The surface that this nanobody covered on its target, the head-to-tail stopper from Alphaproteobacteria, ran from a largely hydrophobic helix near the amino terminus across neighbouring strands and loops rich in charged side chains. All structures and changes in binding described here were predicted by computation, and none was measured. Residues are numbered sequentially along each chain, without an antibody numbering scheme.

Target sequence: MSAFAAAVDLLFADPNIGRDAVHTPDGGTPVPVRIIVRRADEVTGFGEARLWSETTRIDLRVAEVANPRPGDRIDIGGDAFLIQGEPIRDRERLVWTVDLRPA

Starting binder sequence: AVQLQASGGGFVQPGGSLRLSCAASGFTFRNYSSNWFRQAPGKEREFVSEIIGSNGRTYYADSVKGRFTISRDNSKNTVYLQMNSLRAEDTATYYCAKLVYDREDFDLILYWGQGTQVTVSS

Predicted structure:
Amino acid sequence: MSAFAAAVDLLFADPNIGRDAVHTPDGGTPVPVRIIVRRADEVTGFGEARLWSETTRIDLRVAEVANPRPGDRIDIGGDAFLIQGEPIRDRERLVWTVDLRPA
Amino acid sequence: AVQLQASGGGFVQPGGSLRLSCAASGFTFRNYSSNWFRQAPGKEREFVSEIIGSNGRTYYADSVKGRFTISRDNSKNTVYLQMNSLRAEDTATYYCAKLVYDREDFDLILYWGQGTQVTVSS
Repeated sequence: MSAFAAAVDLLFADPNIGRDAVHTPDGGTPVPVRIIVRRADEVTGFGEARLWSETTRIDLRVAEVANPRPGDRIDIGGDAFLIQGEPIRDRERLVWTVDLRPA
Repeated sequence: AVQLQASGGGFVQPGGSLRLSCAASGFTFRNYSSNWFRQAPGKEREFVSEIIGSNGRTYYADSVKGRFTISRDNSKNTVYLQMNSLRAEDTATYYCAKLVYDREDFDLILYWGQGTQVTVSS
């Protein structure tokens, strides 16, 4: 395990940056994971309770989820999502970035 | 250009103390954390300490816990490592680093500074 991986693991574990979620592969067993939510919501407009075009993007550690696939389920705080599109891995191969759509 | 400069190393007897500093300049991205690593001759670089940028929470390798303290001064864009109760096995080149997450490139980037030598010897 590289020194870089240790720093990344601590970042994901931080209670203010990371949060708990559940990854369920298509046809598979739910597995708890630790994620970072990068872009949850966007508000566009004044005088409304909320106007937005939703794109949810999260990071997963490769050590927890070796091969996330489009269509896999992610549960965050009681909300269900599906992985949309091809996951992207960072150049150090430590982190997956995935886009989510509501299930 | 991003620059990280570690300083404050030197020769010290076992049981002594040193304070390392890491001054940063040229960063335009939000940094997730600031880190200290060290590398002894013939060994791989190892994690020493991390301070989280957003909340100031600190983390330490087991080998230094209770003896080393990471801290920061945001007004000076500087991170410190206070090293107490130094031992011969703490002899190493110490490097500061910043972990930055670039959302546009989807990359975790670890920027490294020049190291500073710490030698603990009687």

In the starting model, the binder's framework residues Phe37 and Phe47 lay against the helix, along with side chains from all three complementarity-determining regions (CDRs). CDR2 also met the loop following the helix, while CDR3 reached across to the strands.

The first step put valine in place of the binder's Tyr59, in CDR2, and was predicted to destabilize the complex. The tyrosine had rested on target Leu10 and formed a hydrogen bond with target Asp14. The variant could not be placed reliably, but valine has neither the reach nor the hydroxyl for that double role. The starting design remained the current lead.

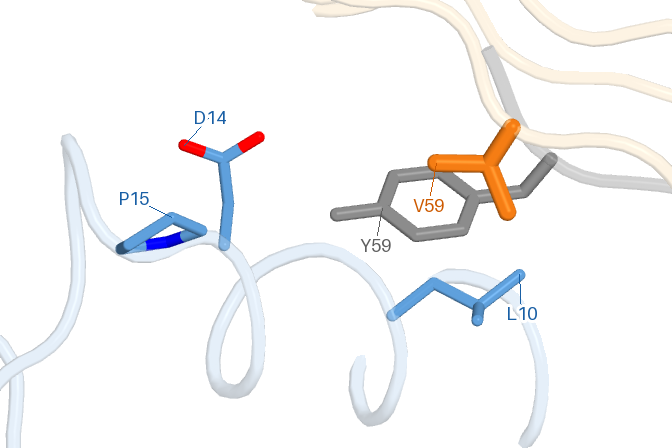
Valine (orange) in place of binder Tyr59 (gray), with target Leu10, Asp14 and Pro15 in blue. The close-ups each come from a single predicted structure, whose polar contacts are dashed; the discussion ignores those that don't recur across predictions.

The second step combined threonine in place of Ile52, aspartate in place of Asn55 and phenylalanine in place of Tyr101, and the predicted effect was negative. In the binder's CDR2, Ile52 had touched target Leu11 and Ile17, and Asn55 had hydrogen-bonded to target Asp14. In CDR3, Tyr101 had lain against target Arg38 and hydrogen-bonded to it. No trustworthy structure emerged, so reduced hydrophobic contact, repulsion between aspartates and the missing hydroxyl all remained possible causes.

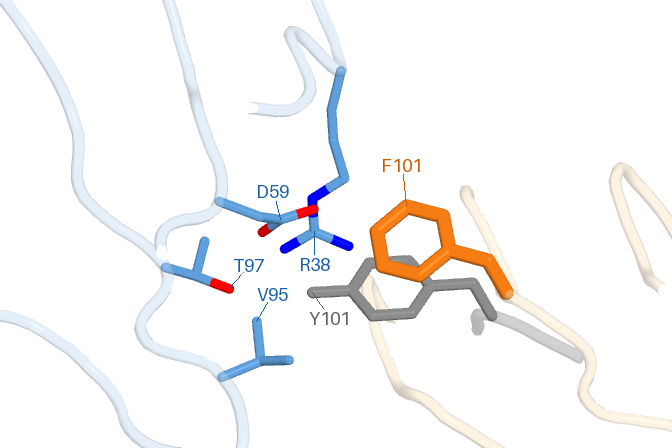
Phenylalanine in place of binder Tyr101, laid onto the earlier design's pose, with target Arg38, Asp59, Val95 and Thr97.

Threonine in place of Gly53, isoleucine in place of Leu108 and proline in place of Ile109 together left predicted stability about the same. The binder shifted, and its CDR3 residue 108 moved from target Val95 to Leu11, while the threonine and proline found no lasting partners. Binder Tyr32 gained a hydrogen bond to target Asp14, but binder Ile52 lost its hydrophobic contacts. Gains and losses may have cancelled, and the mutations were not kept.

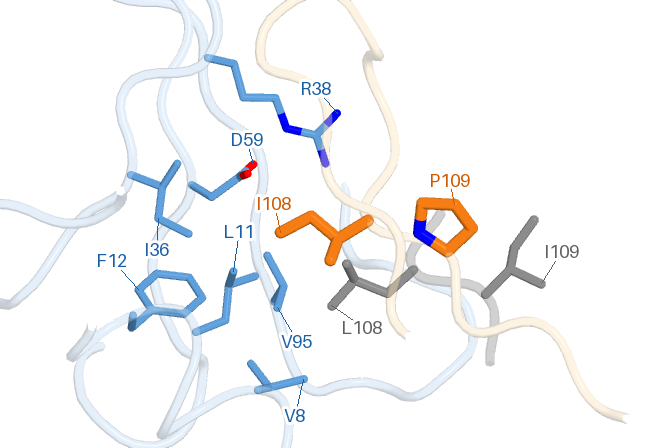
Isoleucine and proline in place of binder Leu108 and Ile109, with target residues including Val8, Leu11, Phe12 and Val95.

Arginine in place of the binder's Leu110, in CDR3, was predicted to destabilize the complex. The leucine had sat against Phe4 of the target helix. The variant's placement was uncertain, but a long, charged side chain was probably a poor substitute in this nonpolar contact.

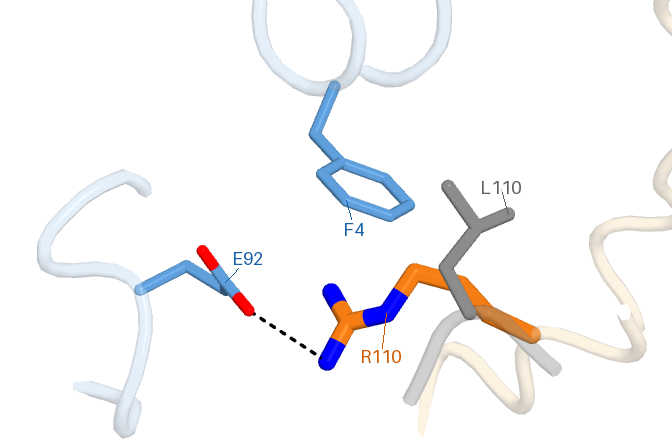
Arginine in place of binder Leu110, with target Phe4 and Glu92.

With glutamine in place of the binder's Asp107, also in CDR3, the predicted effect was positive. The aspartate had only grazed target Asp90 and Arg91, and the glutamine made similarly faint contact with target Arg38, Ile88, Arg89 and Asp90. Elsewhere, binder Arg57 gained a hydrogen bond to target Asn16. Removing a negative charge near target Asp90 may have helped, although such light contacts settled little. This variant became the current lead.

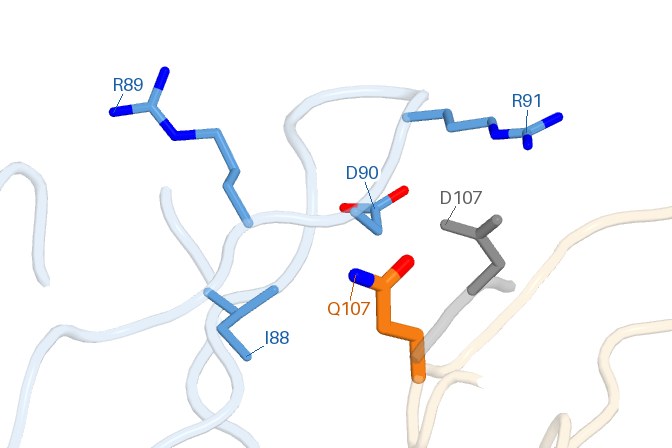
Glutamine in place of binder Asp107, with target Ile88, Arg89, Asp90 and Arg91.

The next step put tyrosine in place of Ser33, valine in place of Glu50 and phenylalanine in place of Tyr101, and was predicted to destabilize the complex severely. The binder's Ser33, in CDR1, had made no regular contact, whereas its Glu50, in CDR2, had lain against target Ala7. Without a dependable structure, the cause could not be assigned. This step shared the removal of the Tyr101 hydroxyl with the second, which suggested a role for that group without isolating it.

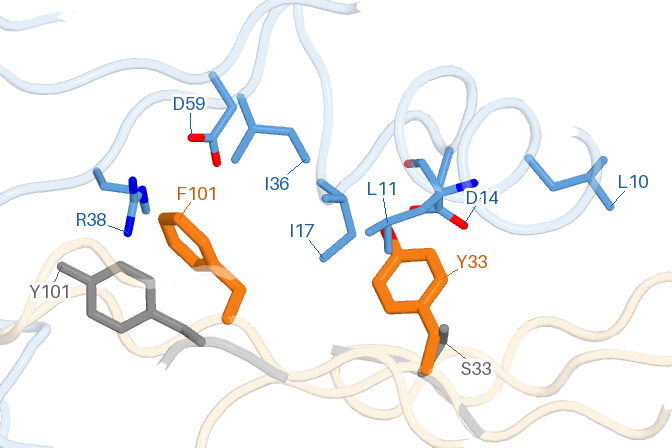
Phenylalanine and tyrosine in place of binder Tyr101 and Ser33, laid onto the earlier design's pose, with target residues including Leu11, Asp14, Arg38 and Asp59.

Lysine in place of the binder's Arg57, together with tryptophan in place of Phe106, had a negative predicted effect. The CDR2 arginine had formed a salt bridge with target Asp14, leaned on Pro15 and hydrogen-bonded to Asn16. The CDR3 phenylalanine had nestled against the target's Val43 and Arg57, its backbone bonded to target Arg38. The variant's binding geometry was unresolved. Lysine keeps the charge but lacks arginine's broad array of hydrogen-bond donors, and tryptophan may have been too bulky.

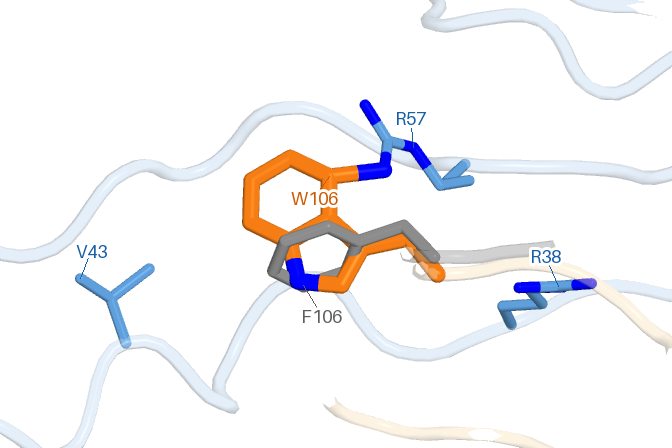
Tryptophan in place of binder Phe106, with target Arg38, Val43 and Arg57.

Isoleucine in place of Ser54 and glycine in place of Asn55, neighbours in the binder's CDR2, were predicted to stabilize the complex. Where the serine had merely brushed target Ile17, the isoleucine packed against it. The glycine gave up the asparagine's hydrogen bonds to target Asp14 and Asn16, and binder Arg57 also lost its bond to Asn16, but binder Phe37 and Leu108 gained contacts with the helix. Added hydrophobic burial plausibly outweighed polar bonds that water could replace. Both mutations were carried forward.

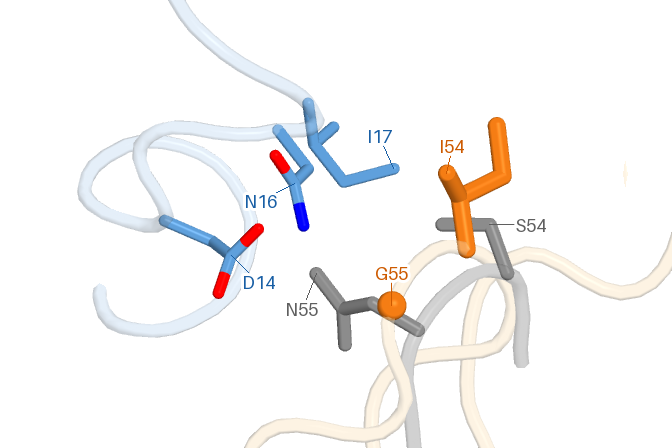
Isoleucine and glycine in place of binder Ser54 and Asn55, with target Asp14, Asn16 and Ile17.

For glutamine in place of the binder's Ile109, the predicted effect was positive. The isoleucine had had no consistent partner, whereas the glutamine lay against target Asp90 and Arg91 and hydrogen-bonded to the backbone of the latter. Nearby, binder Gln107 gained contact with target Thr97, and the backbone bond of binder Phe106 moved from target Arg38 to target Arg57. A neutral amide apparently suited this charged loop, and the mutation joined the current lead.

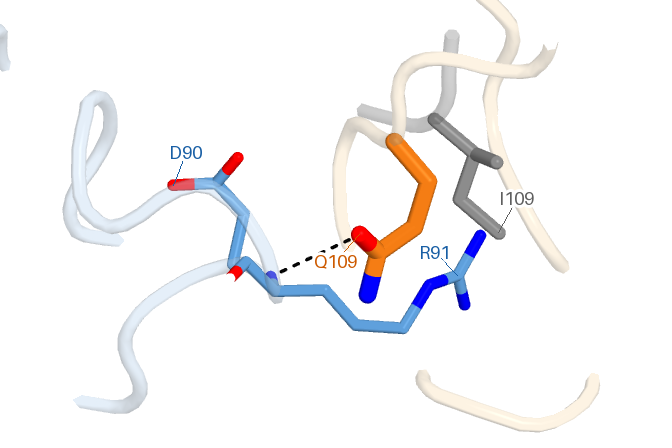
Glutamine in place of binder Ile109, with target Asp90 and Arg91.

Tyrosine in place of Phe29, glutamine in place of Tyr32 and aspartate in place of Glu104 were jointly predicted to destabilize the complex. In the binder's CDR1, Tyr32 had covered target Leu11 and Ile36, and the glutamine held neither. Binder residue 29 stayed out of contact, and Asp104 in CDR3 only skimmed target Ala40. A salt bridge from binder Asp105 to target Arg91 also disappeared. Lost aromatic packing was a likely contributor.

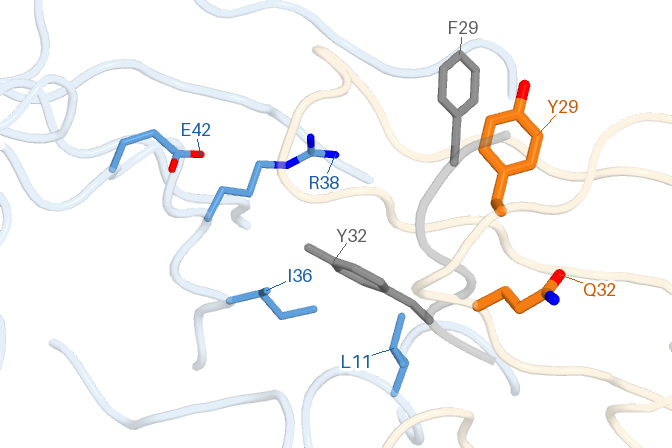
Glutamine and tyrosine in place of binder Tyr32 and Phe29, with target Leu11, Ile36, Arg38 and Glu42.

When glutamine in place of Tyr32 and aspartate in place of Glu104 came with serine in place of Gly53, the predicted effect was neutral. This time binder Gln32 kept contact with target Leu11, although neither of the other new residues engaged the target. Binder Tyr101 gained a hydrogen bond to target Asp59, perhaps offsetting the loss of the salt bridge to target Arg91. The current lead was unchanged.

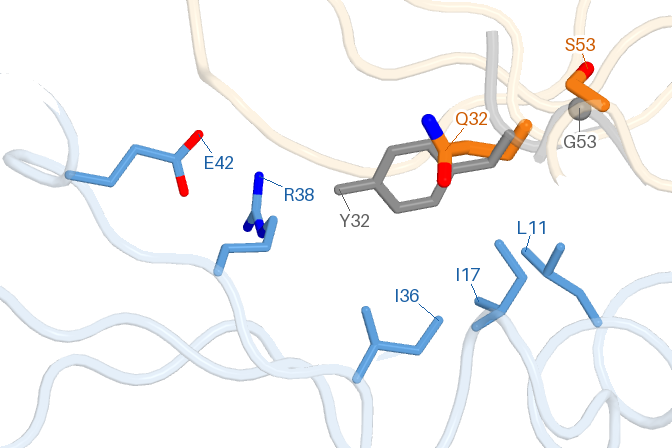
Glutamine and serine in place of binder Tyr32 and Gly53, with target residues including Leu11, Ile17 and Ile36.

Histidine in place of the binder's Arg103 made no appreciable difference to predicted stability. Neither side chain at this CDR3 position held a steady contact with the target, which probably explained the tolerance. The arginine was retained.

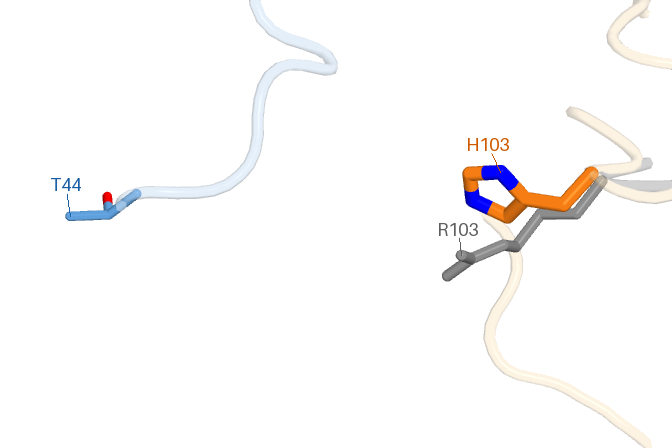
Histidine in place of binder Arg103, with target Thr44.

Glutamine in place of the binder's Tyr32, on its own, was predicted to destabilize the complex greatly. The position lost its hold on target Leu11 and Ile36. Binder Tyr101 traded its packing against target Arg38 for target Leu11 and Ile17, and the salt bridge from binder Asp105 was lost. In this background, the aromatic ring seemed both to cover hydrophobic surface and to help keep CDR3 in position.

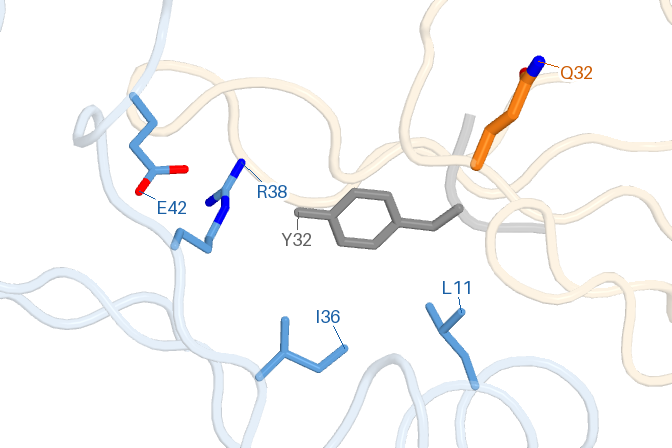
Glutamine in place of binder Tyr32, with target Leu11, Ile36, Arg38 and Glu42.

Another step joined glutamine in place of Tyr32 with serine in place of Gly53 and histidine in place of Arg103, leaving predicted stability level with the current lead. Binder Gln32 again reached target Leu11, and binder Tyr101 again bonded to target Asp59. Because the histidine alone had been neutral, the serine was the likelier source of compensation, presumably acting indirectly, since it made no sustained target contact. The variant was not adopted.

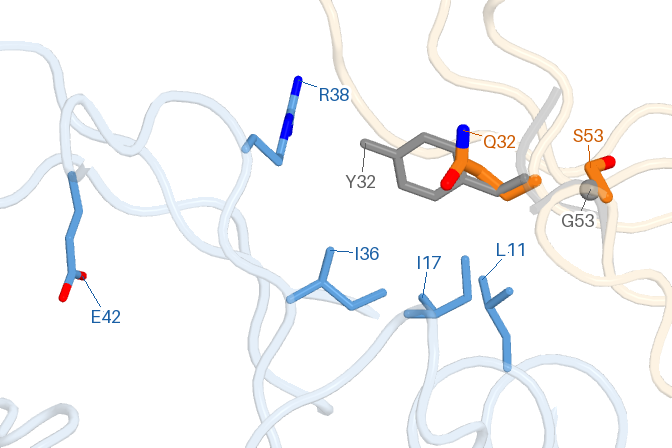
Glutamine and serine in place of binder Tyr32 and Gly53, with target Leu11, Ile17, Ile36, Arg38 and Glu42.

The predicted effect of tyrosine in place of Phe29, serine in place of Gly53 and histidine in place of Arg103 was neutral. Binder residues 29 and 53 remained without target partners, the histidine brushed target Glu42, and binder Phe106 gained packing against target Arg57. With Tyr32 still in the binder, these peripheral mutations offered no evident advantage and were set aside.

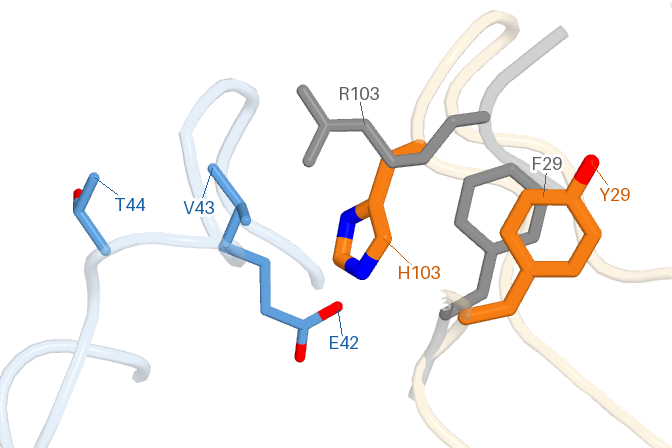
Histidine and tyrosine in place of binder Arg103 and Phe29, with target Glu42, Val43 and Thr44.

Tyrosine in place of Phe29, glutamine in place of Tyr32 and serine in place of Gly53 were together predicted to stabilize the complex. Binder Gln32 touched target Leu11, binder Tyr101 bonded to target Asp59, and the backbone bond of binder Phe106 returned to target Arg38. The salt bridge to target Arg91 was lost, and binder Gln107 exchanged contact with target Thr97 for a hydrogen bond to the backbone of target Ile88. That bond had not appeared in the neutral variants carrying Gln32 and Ser53. Binder Tyr29 may have adjusted the loops from outside the interface, though the contacts did not show how. All three mutations were kept.

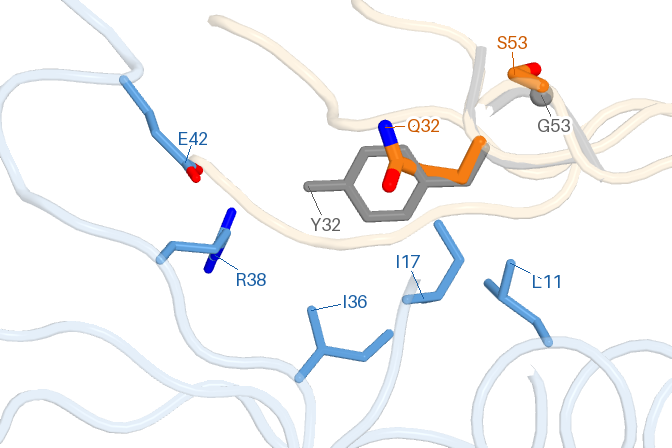
Glutamine and serine in place of binder Tyr32 and Gly53, shown with target residues including Leu11, Ile36 and Arg38.

This variant was the best overall, and its complex was predicted to be far more stable than that of the starting design. Its new residues were Tyr29, Gln32, Ser53, Ile54, Gly55, Gln107 and Gln109.

Final binder sequence: AVQLQASGGGFVQPGGSLRLSCAASGFTYRNQSSNWFRQAPGKEREFVSEIISIGGRTYYADSVKGRFTISRDNSKNTVYLQMNSLRAEDTATYYCAKLVYDREDFQLQLYWGQGTQVTVSS

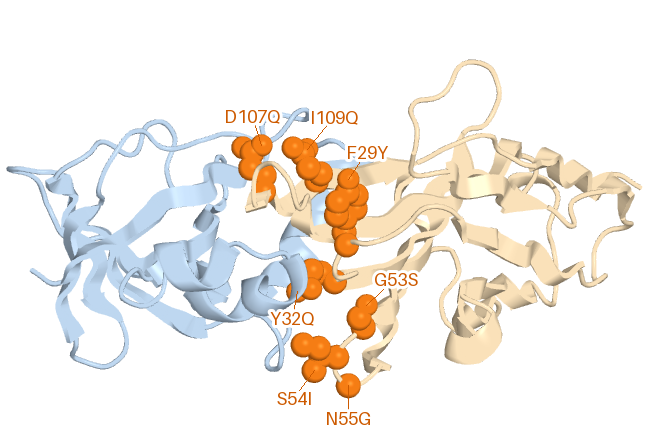
The whole final complex, with the target in pale blue, the binder in pale orange and the side chains that differ from the start as orange spheres.

The predictions favored a binder that covered the target helix, from Ala3 to Leu11, with aromatic and aliphatic side chains, here binder Phe37, Phe47, Ile52, Leu99, Leu108, Leu110 and Trp112. Beyond the helix, they favored binder Arg57 and Tyr59 as polar partners for target Asp14, and binder Ile54, accompanied by Gly55, against target Ile17. In CDR3, the aromatic Tyr101 and Phe106 served the region around target Arg38, while glutamines at binder positions 107 and 109 hydrogen-bonded to the target backbone between Ile88 and Arg91.

The predictions argued against arginine at binder position 110 and valine at 59. Less certainly, because these mutations came only in combinations, they also disfavored removing the hydroxyl at 101, making 52 polar, placing an acid at 55, using lysine at 57 or enlarging the ring at 106. Binder position 32 appeared to need contact with target Leu11. Tyrosine supplied it unaided, whereas glutamine did so only alongside Ser53, and improved predicted stability only when Tyr29 was present as well.